# Fitting a helical minibinder to a DjlA N-terminal domain

A protein surface that mixes exposed hydrocarbon with charged side chains poses a chemical problem. A binder has to cover the nonpolar groups closely, yet any charge it cuts off from water needs a new partner. The target here, a co-chaperone DjlA N-terminal domain-containing protein from Pseudomonadota, presents such a mixture on a mostly helical face.

Target sequence: MTESRDYLEMSFRSIECFANDGKLDAKELGKIIAIAEKDGEIDQNEVRVLRSIVAKIKPAEVDDAMKAKLAALSKKIEGISG

Starting binder, 69 residues in three helices: GDKKKEIQKKLKKTAKKLKKALKKIMKNGEGEKEFKDLFKEVIELTKELGGENAEYADIFEELLKILES

Co-folded model of the target and the binder:
């Protein structure tokens, strides 16, 4: 339930941002990443969702720190799931 | 045109209902079915917008699959 709670919040924030602005921006991506990291446990479903969101945001809007964080999370998860 | 504006208006209304359903889940664990139903409505409306929005619909579909698993 706790992980489901973070996931529900992440899911809703993605939809809310899209519904209001017609897109996700880098500021909202930062908030979504913070939700995913809240408990220090991230699963491959959350990483896949974050990767998909990053792919929709224009590269100029995503700073290097955010890209590096997502890459590190992806690498960490890749080691777990194979 | 006019159809895209109507869809966007429905999206905003549906997102507000989705927020209320989420708050209910967080407060007492009730409303998961309503949340999933509204989530599906968001996906359908996003597909109706078309174009680049279809990629957002794909993201939302993945989120829903996890919720339904």
């Amino acid at each position: 339930m706790t992980e489901s709670r973070d996931y529900l919040e992440m899911s809703f924030r993605s939809i809310e941002c899209f519904a209001n602005d017609g897109k996700l921006d880098a500021k909202e991506l930062g908030k979504i990443i913070a939700i995913a990291e809240k408990d220090g446990e991230i699963d491959q479903n959350e990483v896949r969702v974050l990767r998909s969101i990053v792919a929709k945001i224009k590269p100029a809007e995503v700073d290097d720190a955010m890209k590096a964080k997502l890459a590190a999370l992806s690498k960490k998860i890749e080691g777990i799931s194979g | 045109g006019d159809k895209k504006k109507e869809i966007q208006k429905k999206l905003k209304k549906t997102a507000k209902k989705l927020k209320k359903a989420l708050k209910k889940i967080m407060k007492n664990g009730e409303g998961e079915k309503e949340f999933k139903d509204l989530f599906k409505e968001v996906i359908e409306l996003t597909k109706e917008l078309g174009g680049e929005n279809a990629e957002y619909a794909d993201i939302f579909e993945e989120l829903l699959k996890i919720l339904e698993s």

The target's nonpolar side chains at this site include Leu8, Phe12, Ile15, Phe18, Val49 and Ile53, and its charged ones include Arg5, Glu16, Arg48 and Lys56. All structures here are modeled, and every verdict on binding is a prediction drawn from them, not a measurement. Each step makes one mutation in the baseline, the best design so far, and the mutation is carried forward only if predicted binding improves.

## The nonpolar face and its rim

Step 1 changes binder Glu55 to Pro. The glutamate sits early in helix 3, against target Lys56. Predicted binding is unchanged. Proline keeps that contact and also reaches target Lys58. It often disrupts helices, but is probably tolerated here because the first turn of a helix has less need of a backbone NH.

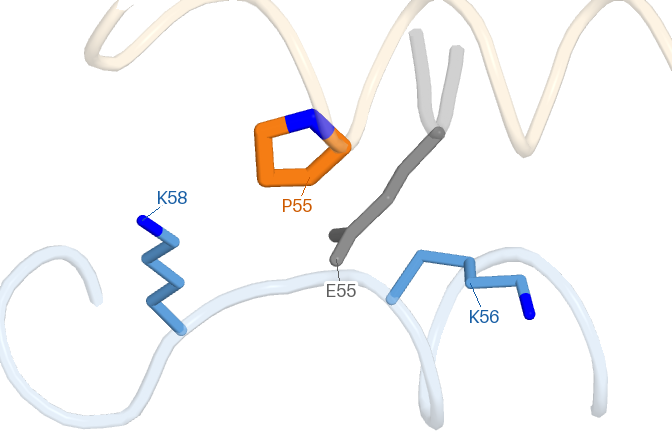
Binder Glu55 to Pro beside target Lys56 and Lys58, with the old side chain gray, the new one orange and target residues blue. Throughout, dashed lines are the polar contacts of just the one model drawn; the discussion ignores those that don't recur across predictions.

In helix 1, binder Leu18 rests on target Phe12 and Ile15. Step 2 mutates Leu18 to Met, with no appreciable effect on predicted binding. Methionine touches the same residues, which suggests that a flexible nonpolar chain of similar size can do leucine's job.

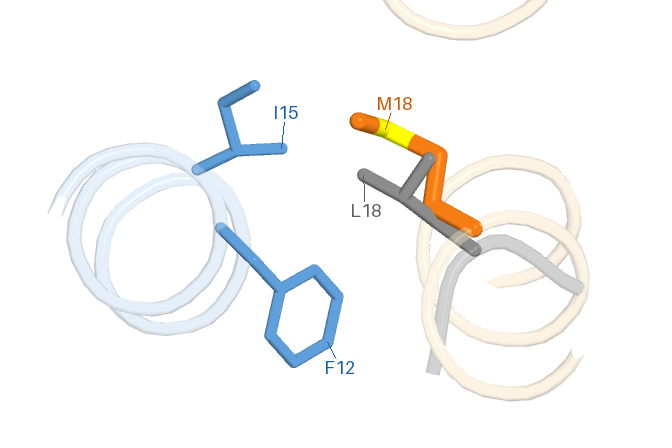
Binder Leu18 to Met, with target Phe12 and Ile15.

One turn along, binder Leu22 lies against target Leu8 and Phe12. Step 3 changes Leu22 to Glu, and predicted binding is reduced. Glutamate still meets Phe12 but loses Leu8. The likely cost is twofold: less nonpolar surface is covered, and a carboxylate that prefers water now sits beside hydrocarbon.

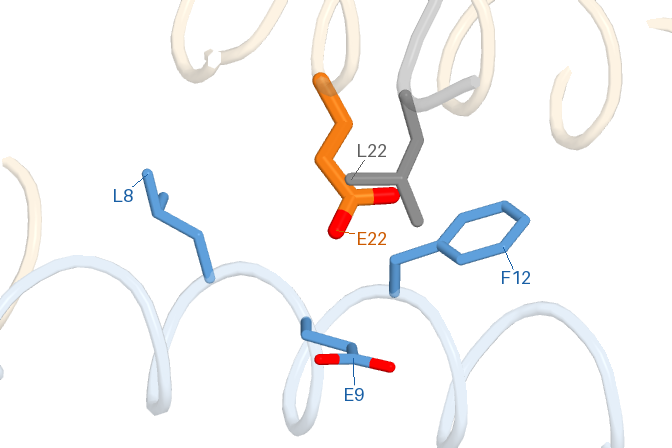
Binder Leu22 to Glu, with target Leu8, Glu9 and Phe12.

Step 4 takes binder Lys12 to Phe, at a helix 1 position that contacts target Ala19. Predicted binding stays level. The ring only grazes target Ala19 and Asn20, so it probably buries too little surface for its hydrophobicity to count.

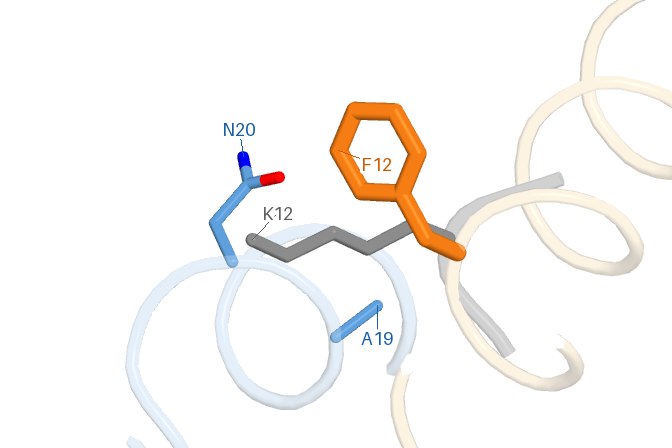
Binder Lys12 to Phe, near target Ala19 and Asn20.

Near the end of helix 1, binder Met26 leans on target Arg5. Step 5, Met26 to Asp, is expected neither to help nor to hurt. Aspartate keeps the contact and forms a salt bridge with the arginine. Water competes for exposed charges, so the new pair may be worth no more than the methionine packing it replaces.

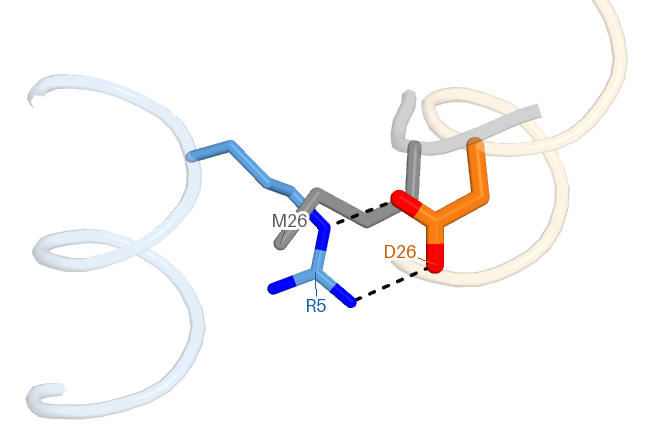
Binder Met26 to Asp, beside target Arg5.

Step 6 returns to the binder leucine that covers target Leu8 and Phe12, changing Leu22 to Met. Predicted binding is unchanged, and leucine stays. Methionine holds both contacts, while binder Ile25 also settles against target Leu8. Taken with the glutamate result, this suggests that the position needs nonpolar character more than one exact shape.

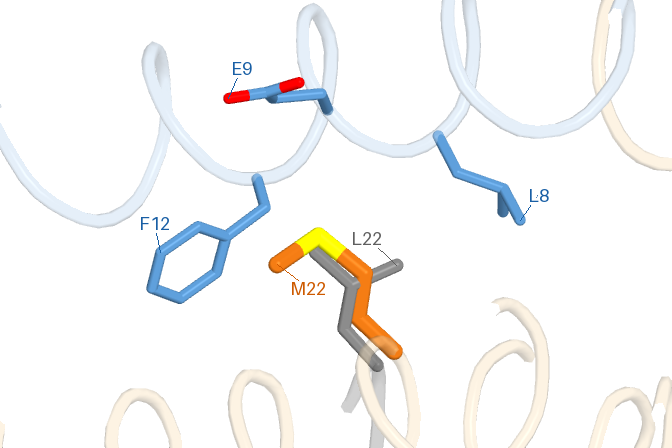
Binder Leu22 to Met, with target Leu8, Glu9 and Phe12.

From helix 3, binder Phe60 spreads its ring over target Ser14, Ile15 and Phe18. Step 7 mutates Phe60 to Leu, which is expected to hurt binding. The mutant cannot be placed reliably on the target, so its contacts are unknown. One plausible reading is that leucine, although nonpolar, cannot fill the space of the broad, flat ring.

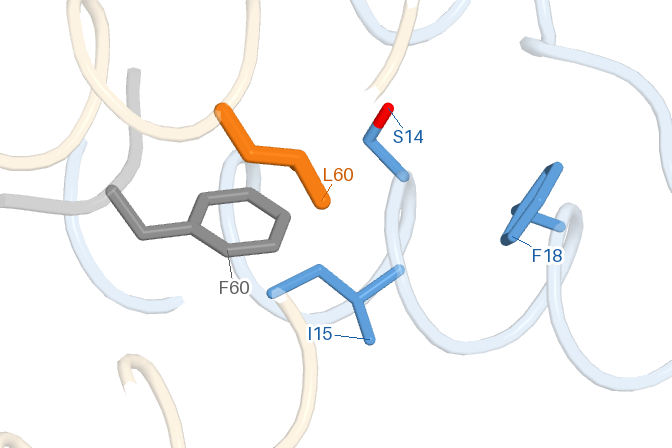
Binder Phe60 to Leu, with target Ser14, Ile15 and Phe18.

## The aliphatic side chains of helix 3

Binder Leu67, at the far end of helix 3, touches target Tyr7 and Leu8. Step 8 changes Leu67 to Ile. Predicted binding is improved, and the mutation enters the baseline. Isoleucine keeps Leu8 and gives up Tyr7, while neighboring binder Ile66 gains a contact with target Arg48. Moving the side-chain branch closer to the backbone may let this end of the helix seat differently, so the benefit could come partly through the neighbor.

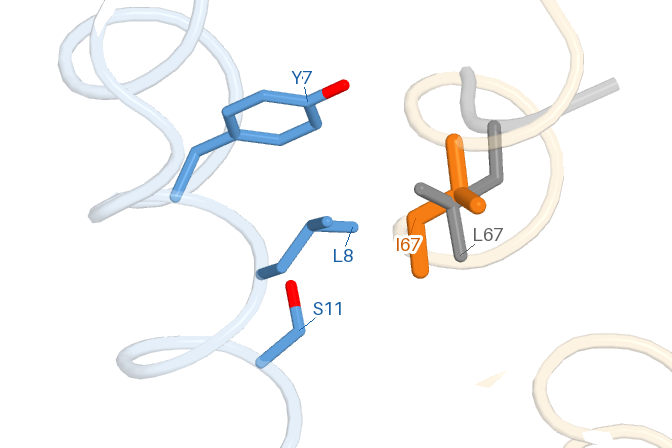
Binder Leu67 to Ile, with target Tyr7, Leu8 and Ser11 and the old binder laid onto the new pose.

Step 9 makes the opposite exchange, binder Ile59 to Leu, where the isoleucine meets target Ile53 and Lys56. This is expected to help, and Leu59 is carried forward alongside Ile67. Leucine retains both contacts and adds target Ser52, probably because its more distant branch fits this stretch of helix better. Elsewhere, a salt bridge appears between binder Lys19 and target Glu16.

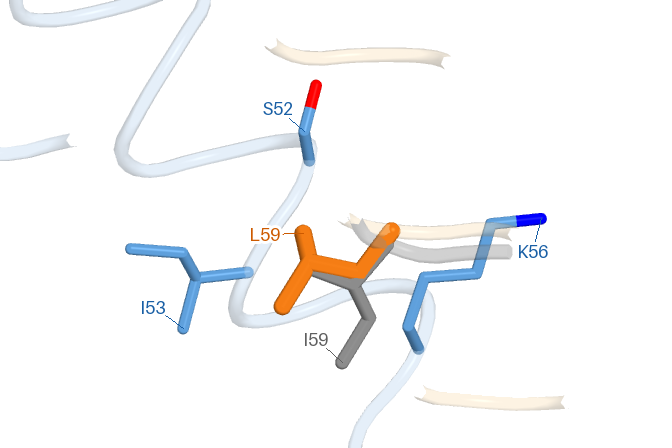
Binder Ile59 to Leu, against target Ser52, Ile53 and Lys56.

## The target helix from Phe12 to Ala19

Binder Gln8, in helix 1, has no lasting contact with the target. Step 10 mutates Gln8 to Met and leaves predicted binding about where it was. Methionine reaches target Ala19, while the bridge from binder Lys19 to target Glu16 disappears. Touching a small side chain at the edge of the site probably offers little.

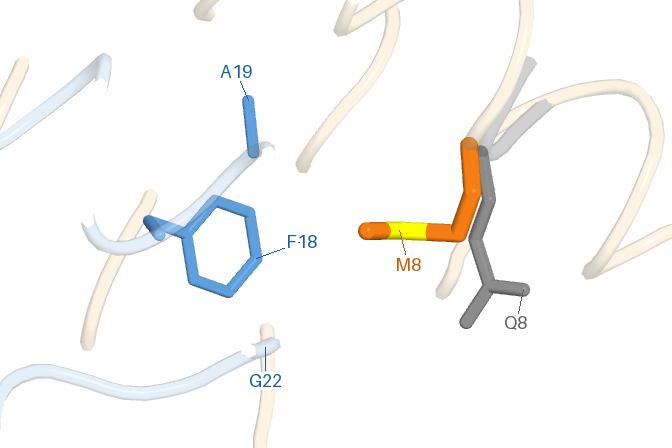
Binder Gln8 to Met, near target Phe18, Ala19 and Gly22.

In helix 2, binder Val42 sits against target Ile15. With step 11, Val42 to Thr, predicted binding is unchanged. Threonine has nearly valine's shape and preserves the contact, which may explain why its hydroxyl is tolerated. Binder Lys19 again loses its bridge to target Glu16, a sign that this pair may contribute little.

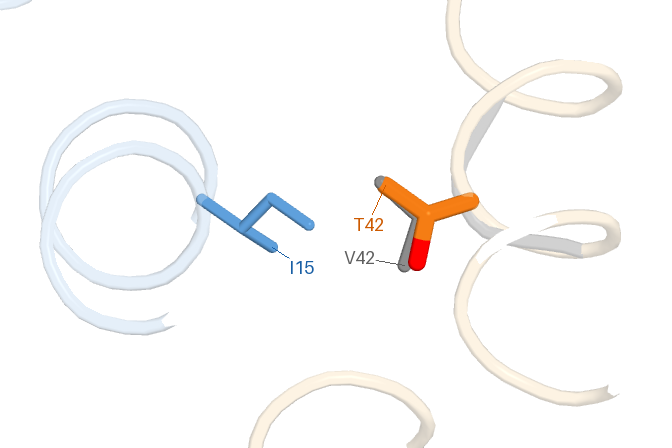
Binder Val42 to Thr, beside target Ile15.

Step 12 changes binder Leu11 to Tyr in helix 1. In the current baseline, the leucine contacts target Phe18 and Ala19. The mutation reduces predicted binding, even though tyrosine keeps those contacts, lies against target Ile15 and hydrogen bonds to its backbone. Binder Tyr56 also gains target Gly22, while binder Lys12 loses target Ala19. These contacts do not readily explain the result, though the bulky ring may disturb the surrounding fit.

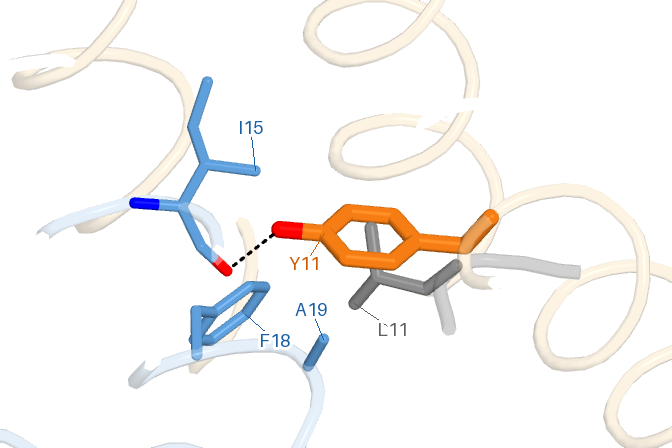
Binder Leu11 to Tyr, with target Ile15, Phe18 and Ala19.

Step 13 takes the same binder residue, with its contacts to target Phe18 and Ala19, from Leu11 to Ile. Predicted binding holds steady. Isoleucine touches Ala19 alone, so reaching Phe18 from here seems dispensable. The two variants together suggest that modest size matters more at this position than added contact.

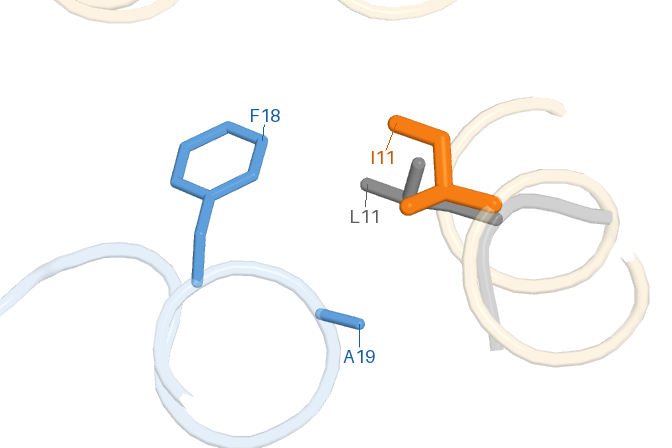
Binder Leu11 to Ile, with target Phe18 and Ala19.

Binder Lys19, in helix 1, lies on target Phe12, pairs with target Glu16 and sits near the like charge of target Arg13. Step 14 reverses its charge, Lys19 to Glu. No real change in binding is predicted. Glutamate still lies on Phe12, but now pairs with Arg13 and has Glu16 as its like-charged neighbor. With both signs on the target, attraction and repulsion appear simply to trade places.

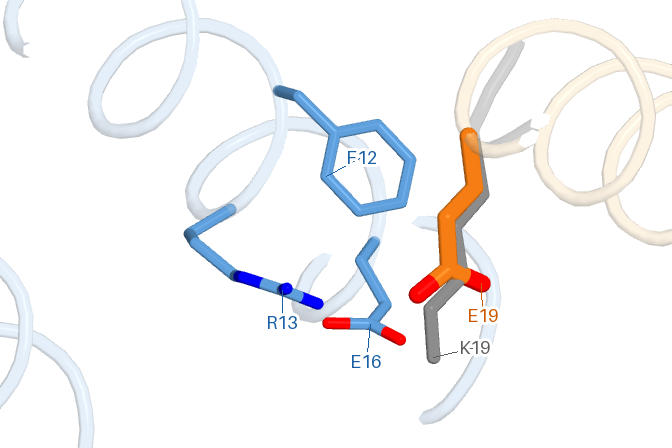
Binder Lys19 to Glu, among target Phe12, Arg13 and Glu16.

Binder Ala15, in the middle of helix 1, only brushes target Phe12, Ile15 and Ala19. Step 15 mutates Ala15 to Tyr, and predicted binding falls. The ring presses on target Ile15 and Ala19, binder Glu32 pairs with target Arg5, and binder Leu59 reaches target Phe18. However, binder Lys12, Leu18 and Lys19 lose their respective contacts with target Ala19, Ile15 and Glu16. The large ring probably props helix 1 away from a surface that alanine lets it approach.

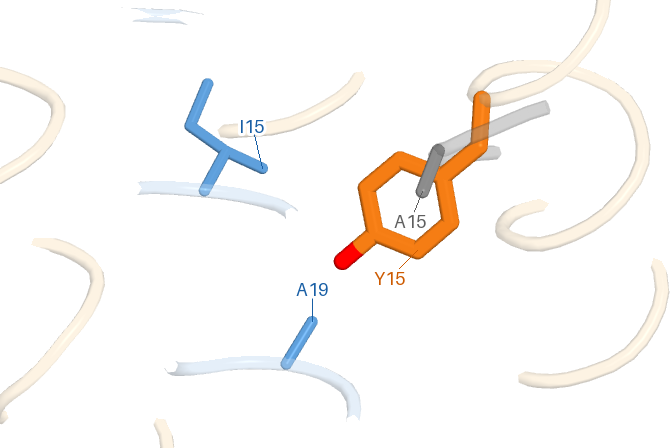
Binder Ala15 to Tyr, with target Ile15 and Ala19.

Step 16 changes binder Thr46 to Asp, at a helix 2 position resting on target Phe18. Predicted binding is greatly reduced. Aspartate makes no stable contact with the target, and the same helix 1 contacts are lost as in step 15. New salt bridges, from binder Glu32 to target Arg5 and binder Asp58 to target Lys56, do not compensate, nor does a hydrogen bond from binder Tyr56 to the backbone of target Gly22. A charge is probably too costly to bury beside the phenylalanine ring, and the interface may shift to avoid it.

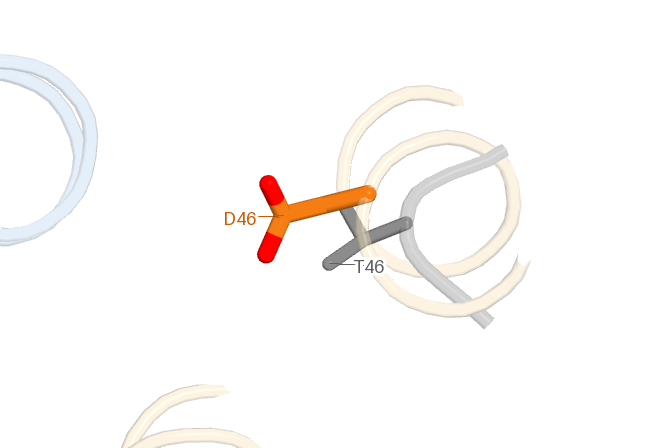
Binder Thr46 to Asp, with the old binder laid onto the new pose and no target residues drawn.

## Beside target Lys56, Glu16 and Arg5

On helix 3, binder Glu62 makes only glancing contact with target Ser52 and Lys56. Step 17 shortens the side chain, Glu62 to Asp. Predicted binding improves, and Asp62 joins the baseline. Aspartate forms a salt bridge with target Lys56, although binder Glu55 now comes near the like charge of target Glu61. Since the mutation preserves charge, the gain likely comes from geometry: the shorter chain may position its carboxylate better and has less flexibility to lose.

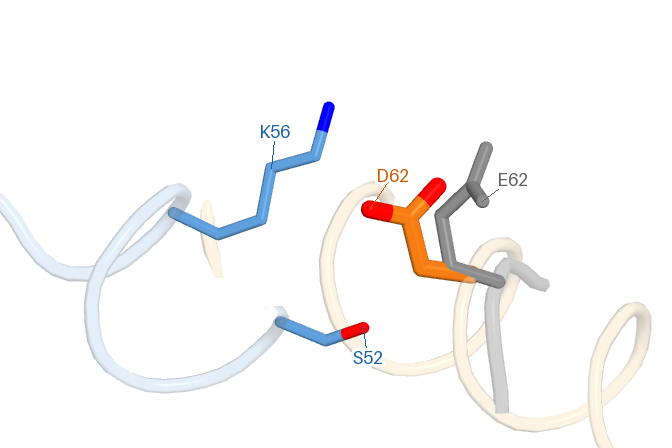
Binder Glu62 to Asp, with target Ser52 and Lys56.

In this baseline, binder Lys19 rests on target Phe12 without a salt bridge. Step 18 mutates Lys19 to Arg, and predicted binding is unchanged. Arginine lies on the same ring. Lysine, glutamate and arginine all offer a run of methylene groups, which may matter more here than the charge at the tip.

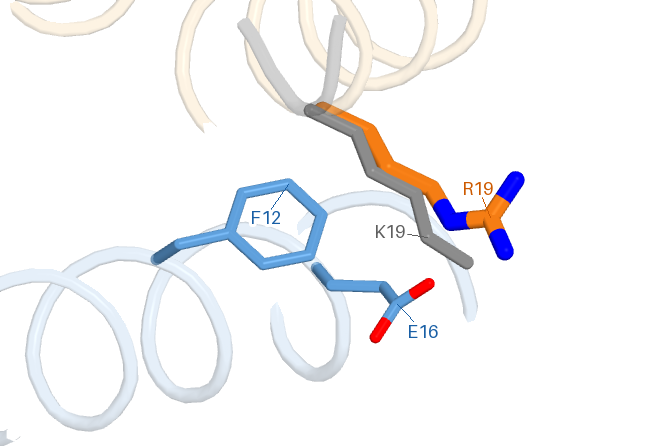
Binder Lys19 to Arg, near target Phe12 and Glu16.

Toward the end of helix 1, binder Ile25 contacts target Arg5 and Leu8. Step 19, Ile25 to Val, is expected to hurt, so isoleucine stays. Valine loses that packing and instead makes a backbone hydrogen bond to Arg5. The like-charge approach of binder Glu55 to target Glu61 also disappears. Neither change seems to repay the nonpolar reach lost with a single carbon.

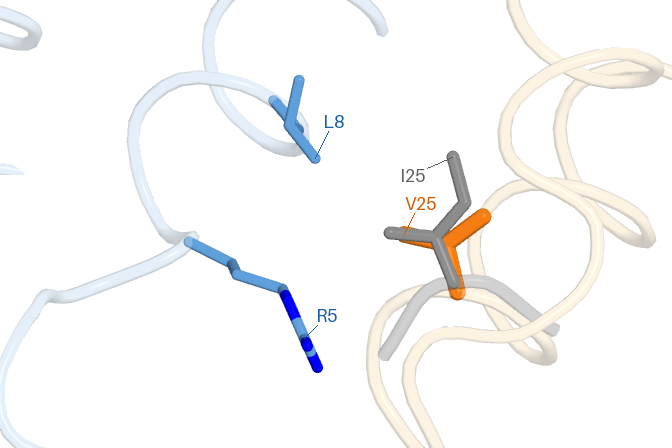
Binder Ile25 to Val, with target Arg5 and Leu8.

## The interface as a whole

The best design carries Leu67 to Ile, Ile59 to Leu and Glu62 to Asp, all conservative mutations in helix 3. Its predicted binding is greatly improved over the start, and its interface is modeled with confidence.

Final binder: GDKKKEIQKKLKKTAKKLKKALKKIMKNGEGEKEFKDLFKEVIELTKELGGENAEYADLFEDLLKIIES

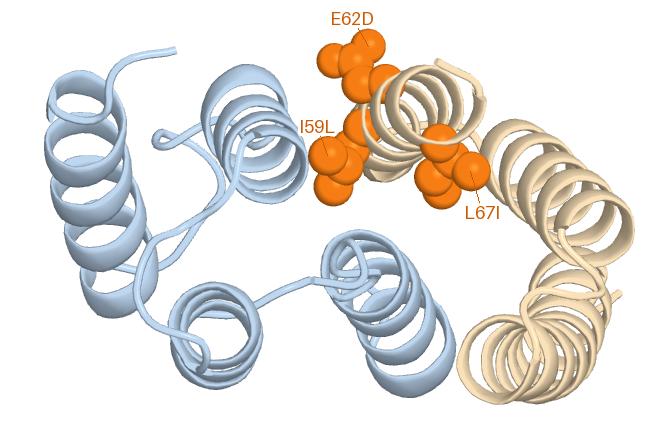
The final complex, with the target pale blue, the binder pale orange and the side chains that differ from the start as orange spheres.

The predictions favor close, uncharged cover for target Leu8, Phe12, Ile15 and Phe18. On the binder, that means the aromatic ring of Phe60, leucine or methionine at positions 18 and 22, the full length of Ile25, and a neutral residue such as threonine at position 46. Binder Phe39, Tyr56, Leu63 and Ile66 also line the modeled interface, though no mutation tests them. Branching preferences are local, with leucine favored at binder position 59 and isoleucine at 67.

At the rim, the predictions favor a short acid at binder position 62, facing target Lys56, while binder positions 12, 19, 26 and 55 accept quite different side chains. They disfavor carboxylates against the nonpolar face at binder positions 22 and 46, bulky tyrosines at 11 and 15, and smaller side chains at 25 and 60. An added salt bridge or hydrogen bond is not enough by itself to improve predicted binding, and it is a poor exchange for nonpolar packing that already fits.